Researcher: The target is a CoA-binding domain-containing protein, or possibly one domain of it: MATQTTARNFFTLPLFASSGLAYLDYVDGSAVHAWYLSHGLDVTPINPGSSQVTVHKTDYATLPNLSALPSPRQTAVSIITPPAVTRAVLDEARKLGIPAVWMQPGTFDDAVLELALADGAFETVVYGDGGCGGEGWCVLVDGERALKEAGKL

The starting design is an 88-residue minibinder: MKLREYINLNLGLSFVHAPDGSGPPSQSSFEHDEDDPLSQELYLPGSDRSKPTTIEELLADGWRIISRRDYSDPDLPSKIVRIVLEKR

The two are predicted to dock like this:
Amino acid sequence: MATQTTARNFFTLPLFASSGLAYLDYVDGSAVHAWYLSHGLDVTPINPGSSQVTVHKTDYATLPNLSALPSPRQTAVSIITPPAVTRAVLDEARKLGIPAVWMQPGTFDDAVLELALADGAFETVVYGDGGCGGEGWCVLVDGERALKEAGKL
Amino acid sequence: MKLREYINLNLGLSFVHAPDGSGPPSQSSFEHDEDDPLSQELYLPGSDRSKPTTIEELLADGWRIISRRDYSDPDLPSKIVRIVLEKR
């Protein structure tokens, strides 16, 4: 079960990625990606459907998948995908040695969760009920306190 | 049907969760200077993502606000409000 300590530990990593679907996305890009940018974090957007994401009228280059990350073992990944896509993202992340994942509300089902919590899969998994909001652990609601507790706010 | 929107007033970010919990939430990021949560634009889950709407437009279309909670923490920089809307 994810806790405040789990959320803090996610932000102890030096690098971040935001993984979401692009062909359904807004001209401005993802709110989670914008959240990372606004807090001065080193974040890479992952989008197989587009070479860029727009946030506040600025374009940012994307990578097509997690395997293109330069330092996956130093990267914590925020996941903003439907459960079927999340399963593929987690399988790739596990193979790459990505140590931490944060699954936004609505991004997992029981099968995805079994994969994420399998013994030795990830050091840190933020998911499920908790946080101060009503929807579970969400970076937009719970991220600032976790970031402050990690000494980075 | 219920629509839950979390609004970060300082960053102009919003997050909408589908009423039945299916699929990932709709997320939007846009630049504007308003601190009024009723004028924030959002994209309804399952709708045409090229056509944002405002909470004021939802109210005019028969939605009602059934909950408003302030999640802001004085020790943190963001002002976060959750609004729950319902339409029969």

Where do they meet?

Modeller: Binder strands lie against the target's helical Ala31, Trp35, Leu140 and Val141 and the loop around Glu135, while a binder loop reaches Glu144, Arg145 and Lys148. Every structure and outcome here is computed, not measured. Substitutions are always in the binder, and the residues they contact are the target's.

Researcher: The first step is G23L with F30R. Loop residue Gly23 grazes target Gly106, and strand residue Phe30 grazes Asp28 and His56. Would this beat the starting design?

Modeller: Probably not; it is predicted to fall short. The variant cannot be placed reliably, and such faint original contacts don't explain why.

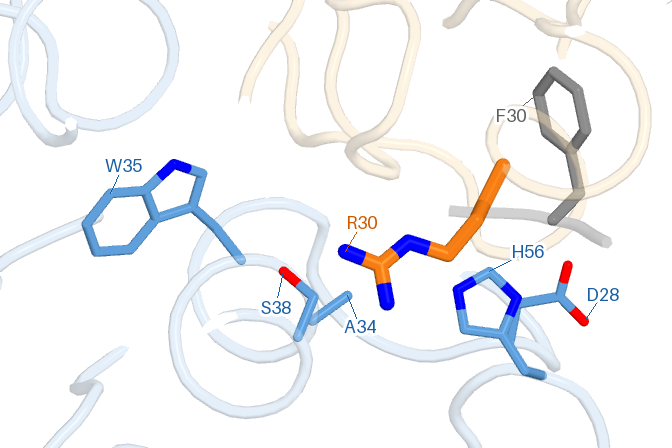
F30R overlaid on the earlier pose near target Asp28 and His56, with the old side chain gray, the new orange and target residues blue. Dashes in these pictures mark polar contacts in a single prediction; the text goes by what most predictions agree on, which may be fewer bonds.

Researcher: Loop residue Asp75 hydrogen-bonds through its backbone to target Lys148. What's the binding outcome of D75F?

Modeller: A large predicted reduction, with the binder's position uncertain. Phenylalanine keeps the backbone groups, so perhaps a bulky, oily ring suits this charged neighbourhood poorly.

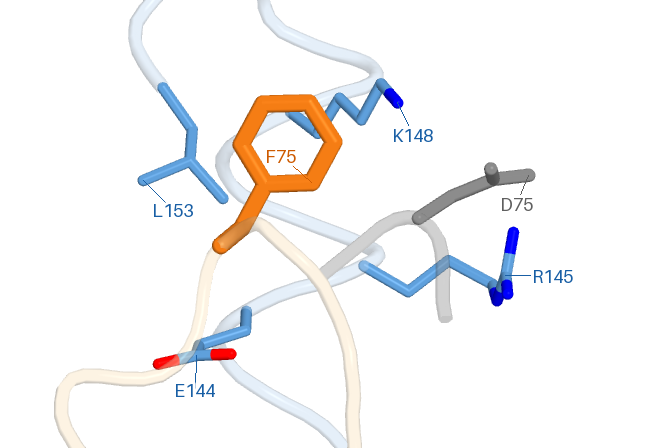
D75F overlaid on the earlier pose near target Glu144, Arg145 and Lys148.

Researcher: Next are N8D, F15Y and R69K, all on strands. Asn8 brushes target Leu140, Phe15 rests against it, and Arg69 has no lasting contact. Would the binder hold more firmly?

Modeller: Yes, much more firmly in the prediction, making this the running best. Tyr15 lies against target Cys138 and Leu140 and hydrogen-bonds to Gln104, while Asp8 and Lys69 make no consistent contact. A ring with a polar tip plausibly suits this mixed surface, though no substitution is tested alone.

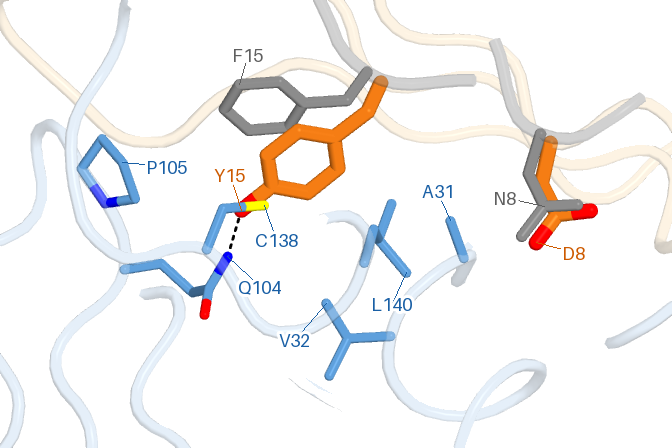
F15Y and N8D, with target Gln104, Cys138 and Leu140.

Researcher: Loop residue Leu11 touches target Ser38 and bonds through its backbone to His56. Strand residue Gln27 meets Ser30 and Ala31 and hydrogen-bonds to the Ala31 and Val32 backbone. Would L11V with Q27F beat the running best?

Modeller: Probably not; predicted binding is weaker. Val11 keeps only Ser38. Phe27 contacts target Ala31, Val32, Ile80 and Leu140 but cannot make glutamine's hydrogen bonds. Either loss could matter.

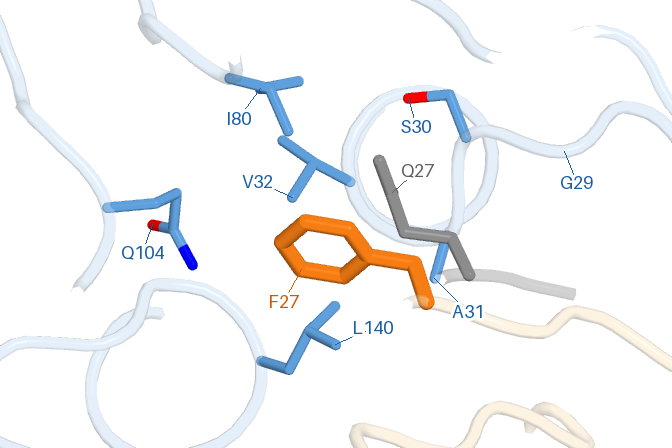
Q27F, with target Ala31, Val32, Ile80 and Leu140.

Researcher: Strand residue Tyr6 lies on target Glu135 and Val141 and bonds to Gly134's backbone. In loops, Glu31 skims His56 and Lys57, and Arg49 skims the Asp28 region. What comes of Y6Q, E31D and R49I?

Modeller: A large drop in predicted binding, with no dependable placement. Losing the tyrosine ring is a reasonable suspect, but the other substitutions could contribute.

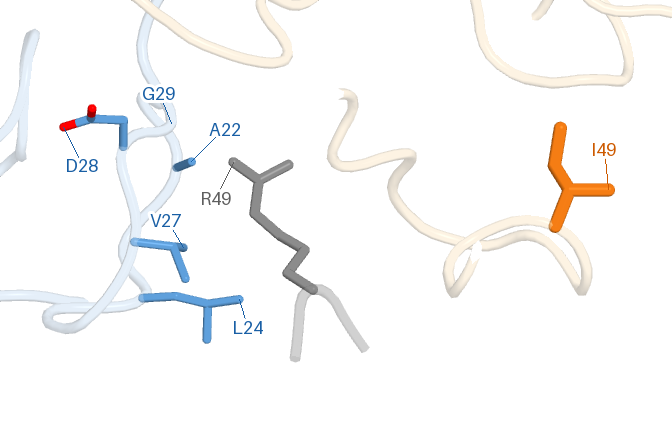
R49I overlaid on the earlier pose near target Ala22, Val27 and Asp28.

Researcher: With Q27P alone, replacing the glutamine bonded to target Ala31 and Val32, would the grip be firmer?

Modeller: No, it is modelled as far weaker. Pro27 only brushes Ala31, although binder Arg49 gains contact with target Tyr26. Proline cannot supply those hydrogen bonds and may also distort the strand.

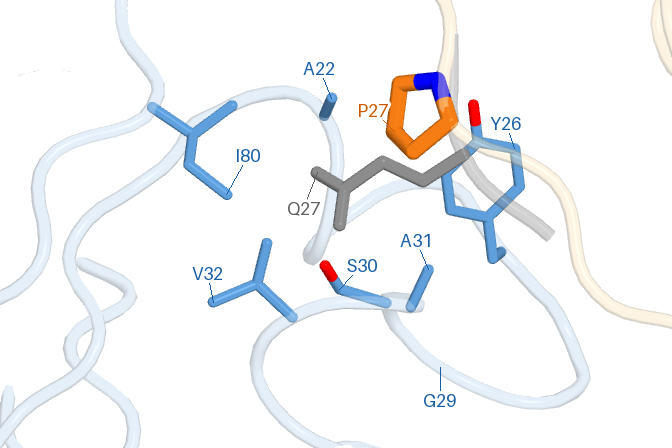
Q27P, with target Tyr26, Ala31 and Val32.

Researcher: Assuming that same glutamine became arginine, Q27R, would it beat the running best?

Modeller: Probably not; the prediction falls far short. The binder shifts, Arg27 merely grazes target Tyr26, and binder Tyr15 loses its bond to target Gln104. Arginine can donate hydrogen bonds, so its length or charge may be the difficulty.

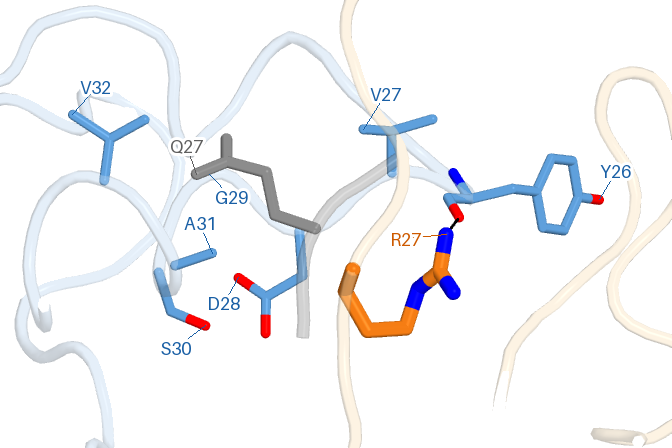
Q27R, with target Tyr26, Ala31 and Val32.

Researcher: Phe30 now just brushes target His56. What does F30E do to binding?

Modeller: It brings a large predicted reduction and an uncertain pose. The contacts don't explain it. Since the arginine variant also fares worse, the ring might support the binder's own fold.

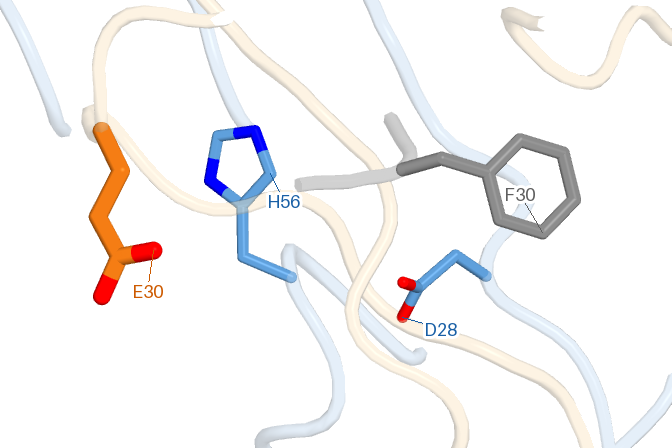
F30E overlaid on the earlier pose near target Asp28 and His56.

Researcher: On the binder's strands, Arg64 has no persistent contact, and Ile80 lightly touches target Leu140 and Val141. Would R64E with I80V hold more firmly?

Modeller: Yes, by prediction, and both carry forward. Glu64 still has no regular partner, and Val80 keeps the light contacts. Binder Tyr6 gains target Cys138 and Tyr71 gains Val141, while Pro24 loses Thr81. The smaller valine may let neighbours settle closer, but a charge effect remains possible.

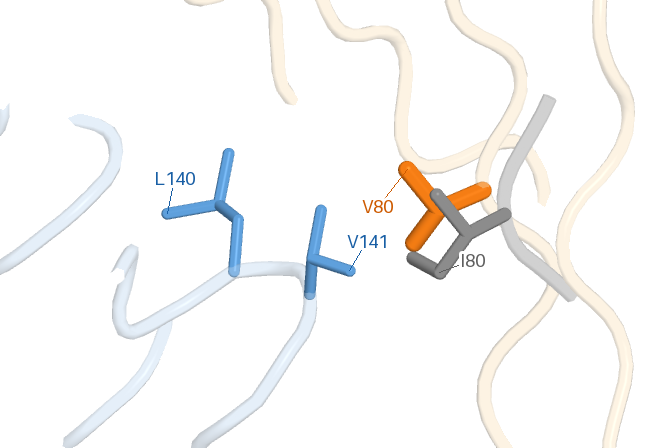
I80V, with target Leu140 and Val141.

Researcher: Strand residue Arg4 forms a salt bridge with target Glu135, and Gln27 retains its bonds to the target backbone. Would R4I with Q27L beat the running best?

Modeller: Probably not; expect weaker binding. Ile4 still touches Glu135, and Leu27 meets target Ala31, Val32 and Ile80, but the salt bridge and hydrogen bonds vanish. Nonpolar contact apparently fails to compensate.

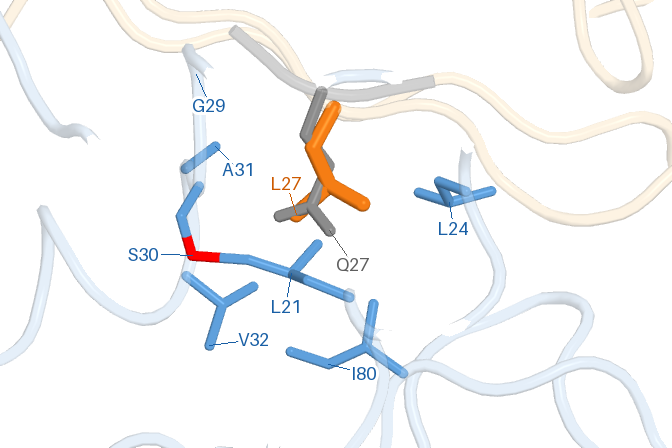
Q27L, with target Ala31, Val32 and Ile80.

Researcher: Now Y6E, Q27Y and R82N. Tyr6 covers target Cys138 and Val141 and bonds to Glu135's backbone, Gln27 bonds to Ala31 and Val32, and strand residue Arg82 salt-bridges Glu135. What's the outcome?

Modeller: A large computed reduction. Glu6 keeps only Val141, Tyr27 adds Leu140 but loses the hydrogen bonds, and Asn82 has no stable contact. Binder Leu11 also loses its bond to target His56. These losses may add up, so none can be singled out.

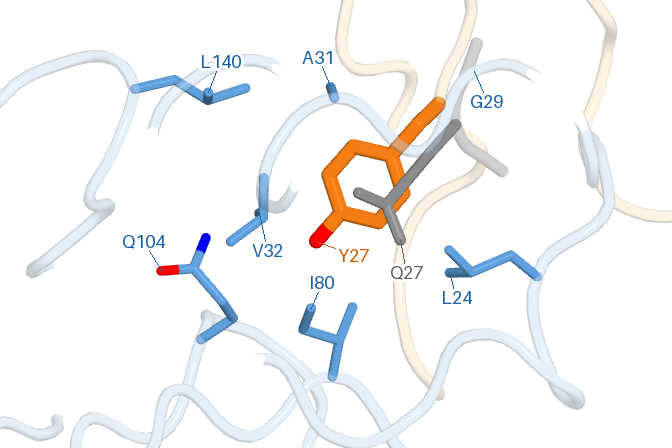
Q27Y, with target Ala31, Val32, Ile80 and Leu140.

Researcher: In the loops, Gly23 has no lasting contact, Arg49 salt-bridges target Asp28, and Pro77 rests on Glu144 and Leu153. Would G23Q, R49F and P77N tighten the hold?

Modeller: No, the predicted hold is much looser, and the placement is doubtful. Removing the charge pair could hurt, as could replacing loop-shaping glycine and proline.

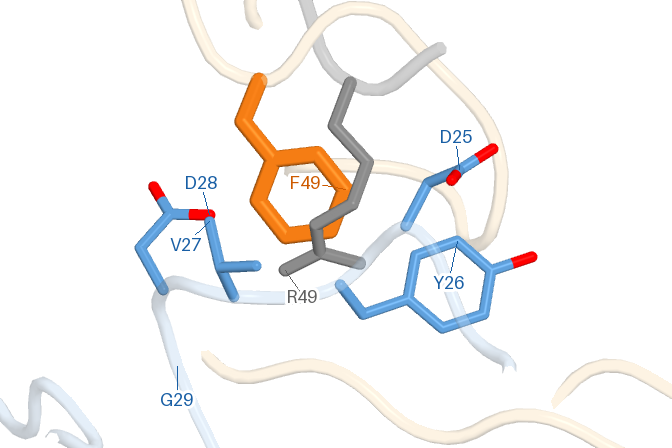
R49F overlaid on the earlier pose near target Tyr26 and Asp28.

Researcher: Arg82 lies against target Glu135 in a salt bridge. Would R82I beat the running best?

Modeller: Most likely, yes; predicted binding improves, and it carries forward. Ile82 nestles against target Cys132, Glu135 and Val141. Binder Tyr6 gains target Pro105 and His17 gains Gly106, though Leu11 loses its His56 bond, Tyr71 loses Val141, and Asp8 nears the like-charged Glu144. Nonpolar packing seems worth more here than the salt bridge, perhaps because binder Arg4 already pairs with Glu135.

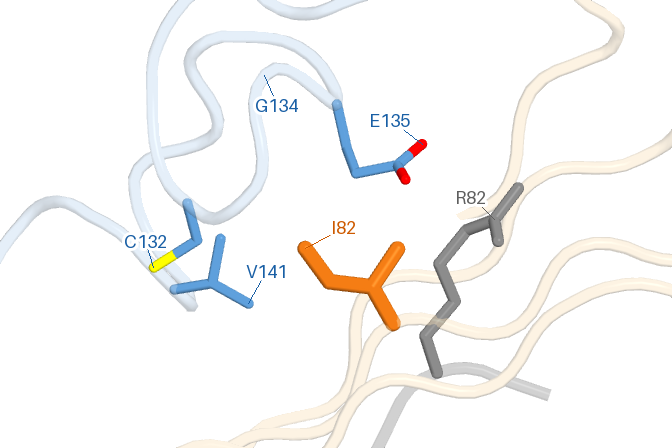
R82I, with target Cys132, Glu135 and Val141.

Researcher: Asp8 sits near target Glu144, loop residue Tyr43 has no regular contact, and strand residue Tyr71 touches Cys132 and bonds to Gly133's backbone. What results from D8Q, Y43E and Y71M?

Modeller: A predicted reduction. Gln8 removes the like-charge pairing and grazes Leu140 and Glu144, while Glu43 grazes Val27. Met71 touches Cys132 and Gly133 without the hydrogen bond. Binder Lys69 also loses a bond to Gly133, and Ile82 loses Cys132. Loosening around this target loop may outweigh any charge relief.

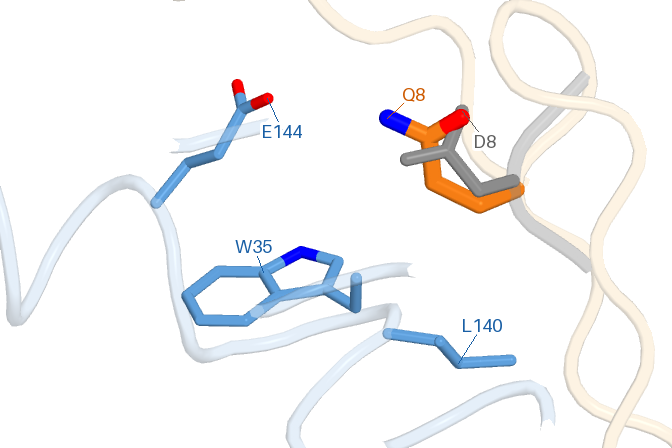
D8Q, with target Leu140 and Glu144.

Researcher: Leu11 touches target Ser38, Glu31 has no consistent partner, and Asp75 skims Lys148. Would L11I, E31K and D75E hold more firmly?

Modeller: No, about as firmly in the prediction, so they are not kept. Ile11 retains Ser38, Lys31 finds no partner, and Glu75 rests against Lys148, while binder Tyr15 loses target Leu140. Similar chemistry at 11 and 75 seems tolerated, though effects could cancel.

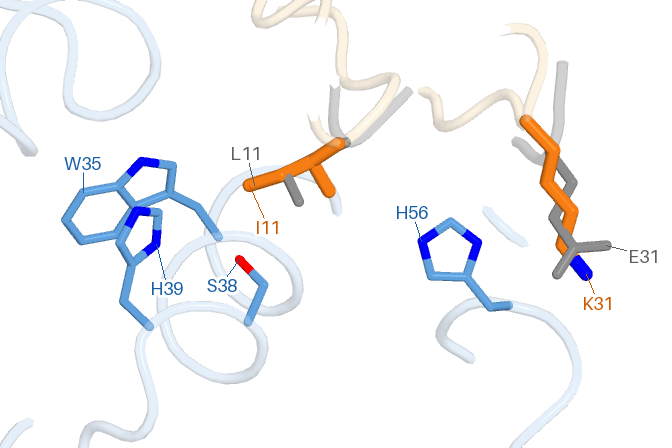
L11I and E31K, with target Ser38 and His56.

Researcher: Which design is best overall?

Modeller: The one carrying N8D, F15Y, R64E, R69K, I80V and R82I, predicted to bind far better than the start, with a confidently modelled interface: MKLREYIDLNLGLSYVHAPDGSGPPSQSSFEHDEDDPLSQELYLPGSDRSKPTTIEELLADGWEIISRKDYSDPDLPSKVVIIVLEKR

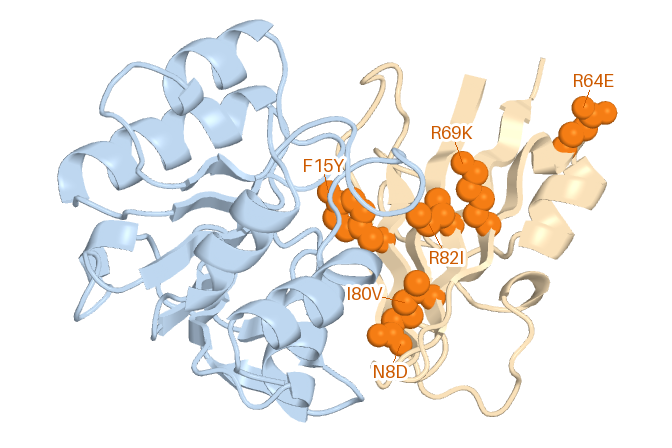
The final complex, with the target pale blue, the binder pale orange and side chains changed from the start as orange spheres.

Researcher: What does this target want from a binder?

Modeller: The predictions favor nonpolar contact edged with well-placed polar groups. Binder Tyr6, Leu13, Tyr15, Val80 and Ile82 cover the target surface spanning Trp35, Cys138, Leu140 and Val141. Binder Gln27 and the tyrosines at 6, 15 and 71 hydrogen-bond to target backbone, with Tyr15 now reaching Pro105's. Binder Arg4 and Lys69 pair with target Glu135, Arg49 with Asp28, and Asp73 with Arg145, while Leu76, Pro77 and Ser78 hold the Glu144 region.

The clearest things to avoid are proline or arginine at binder position 27, glutamate at 30 and phenylalanine at 75. Combined substitutions also caution against other replacements for Gln27 and against losing Tyr6 or Tyr71. At position 82, beside target Val141, the predictions prefer compact, hydrophobic isoleucine to another salt bridge.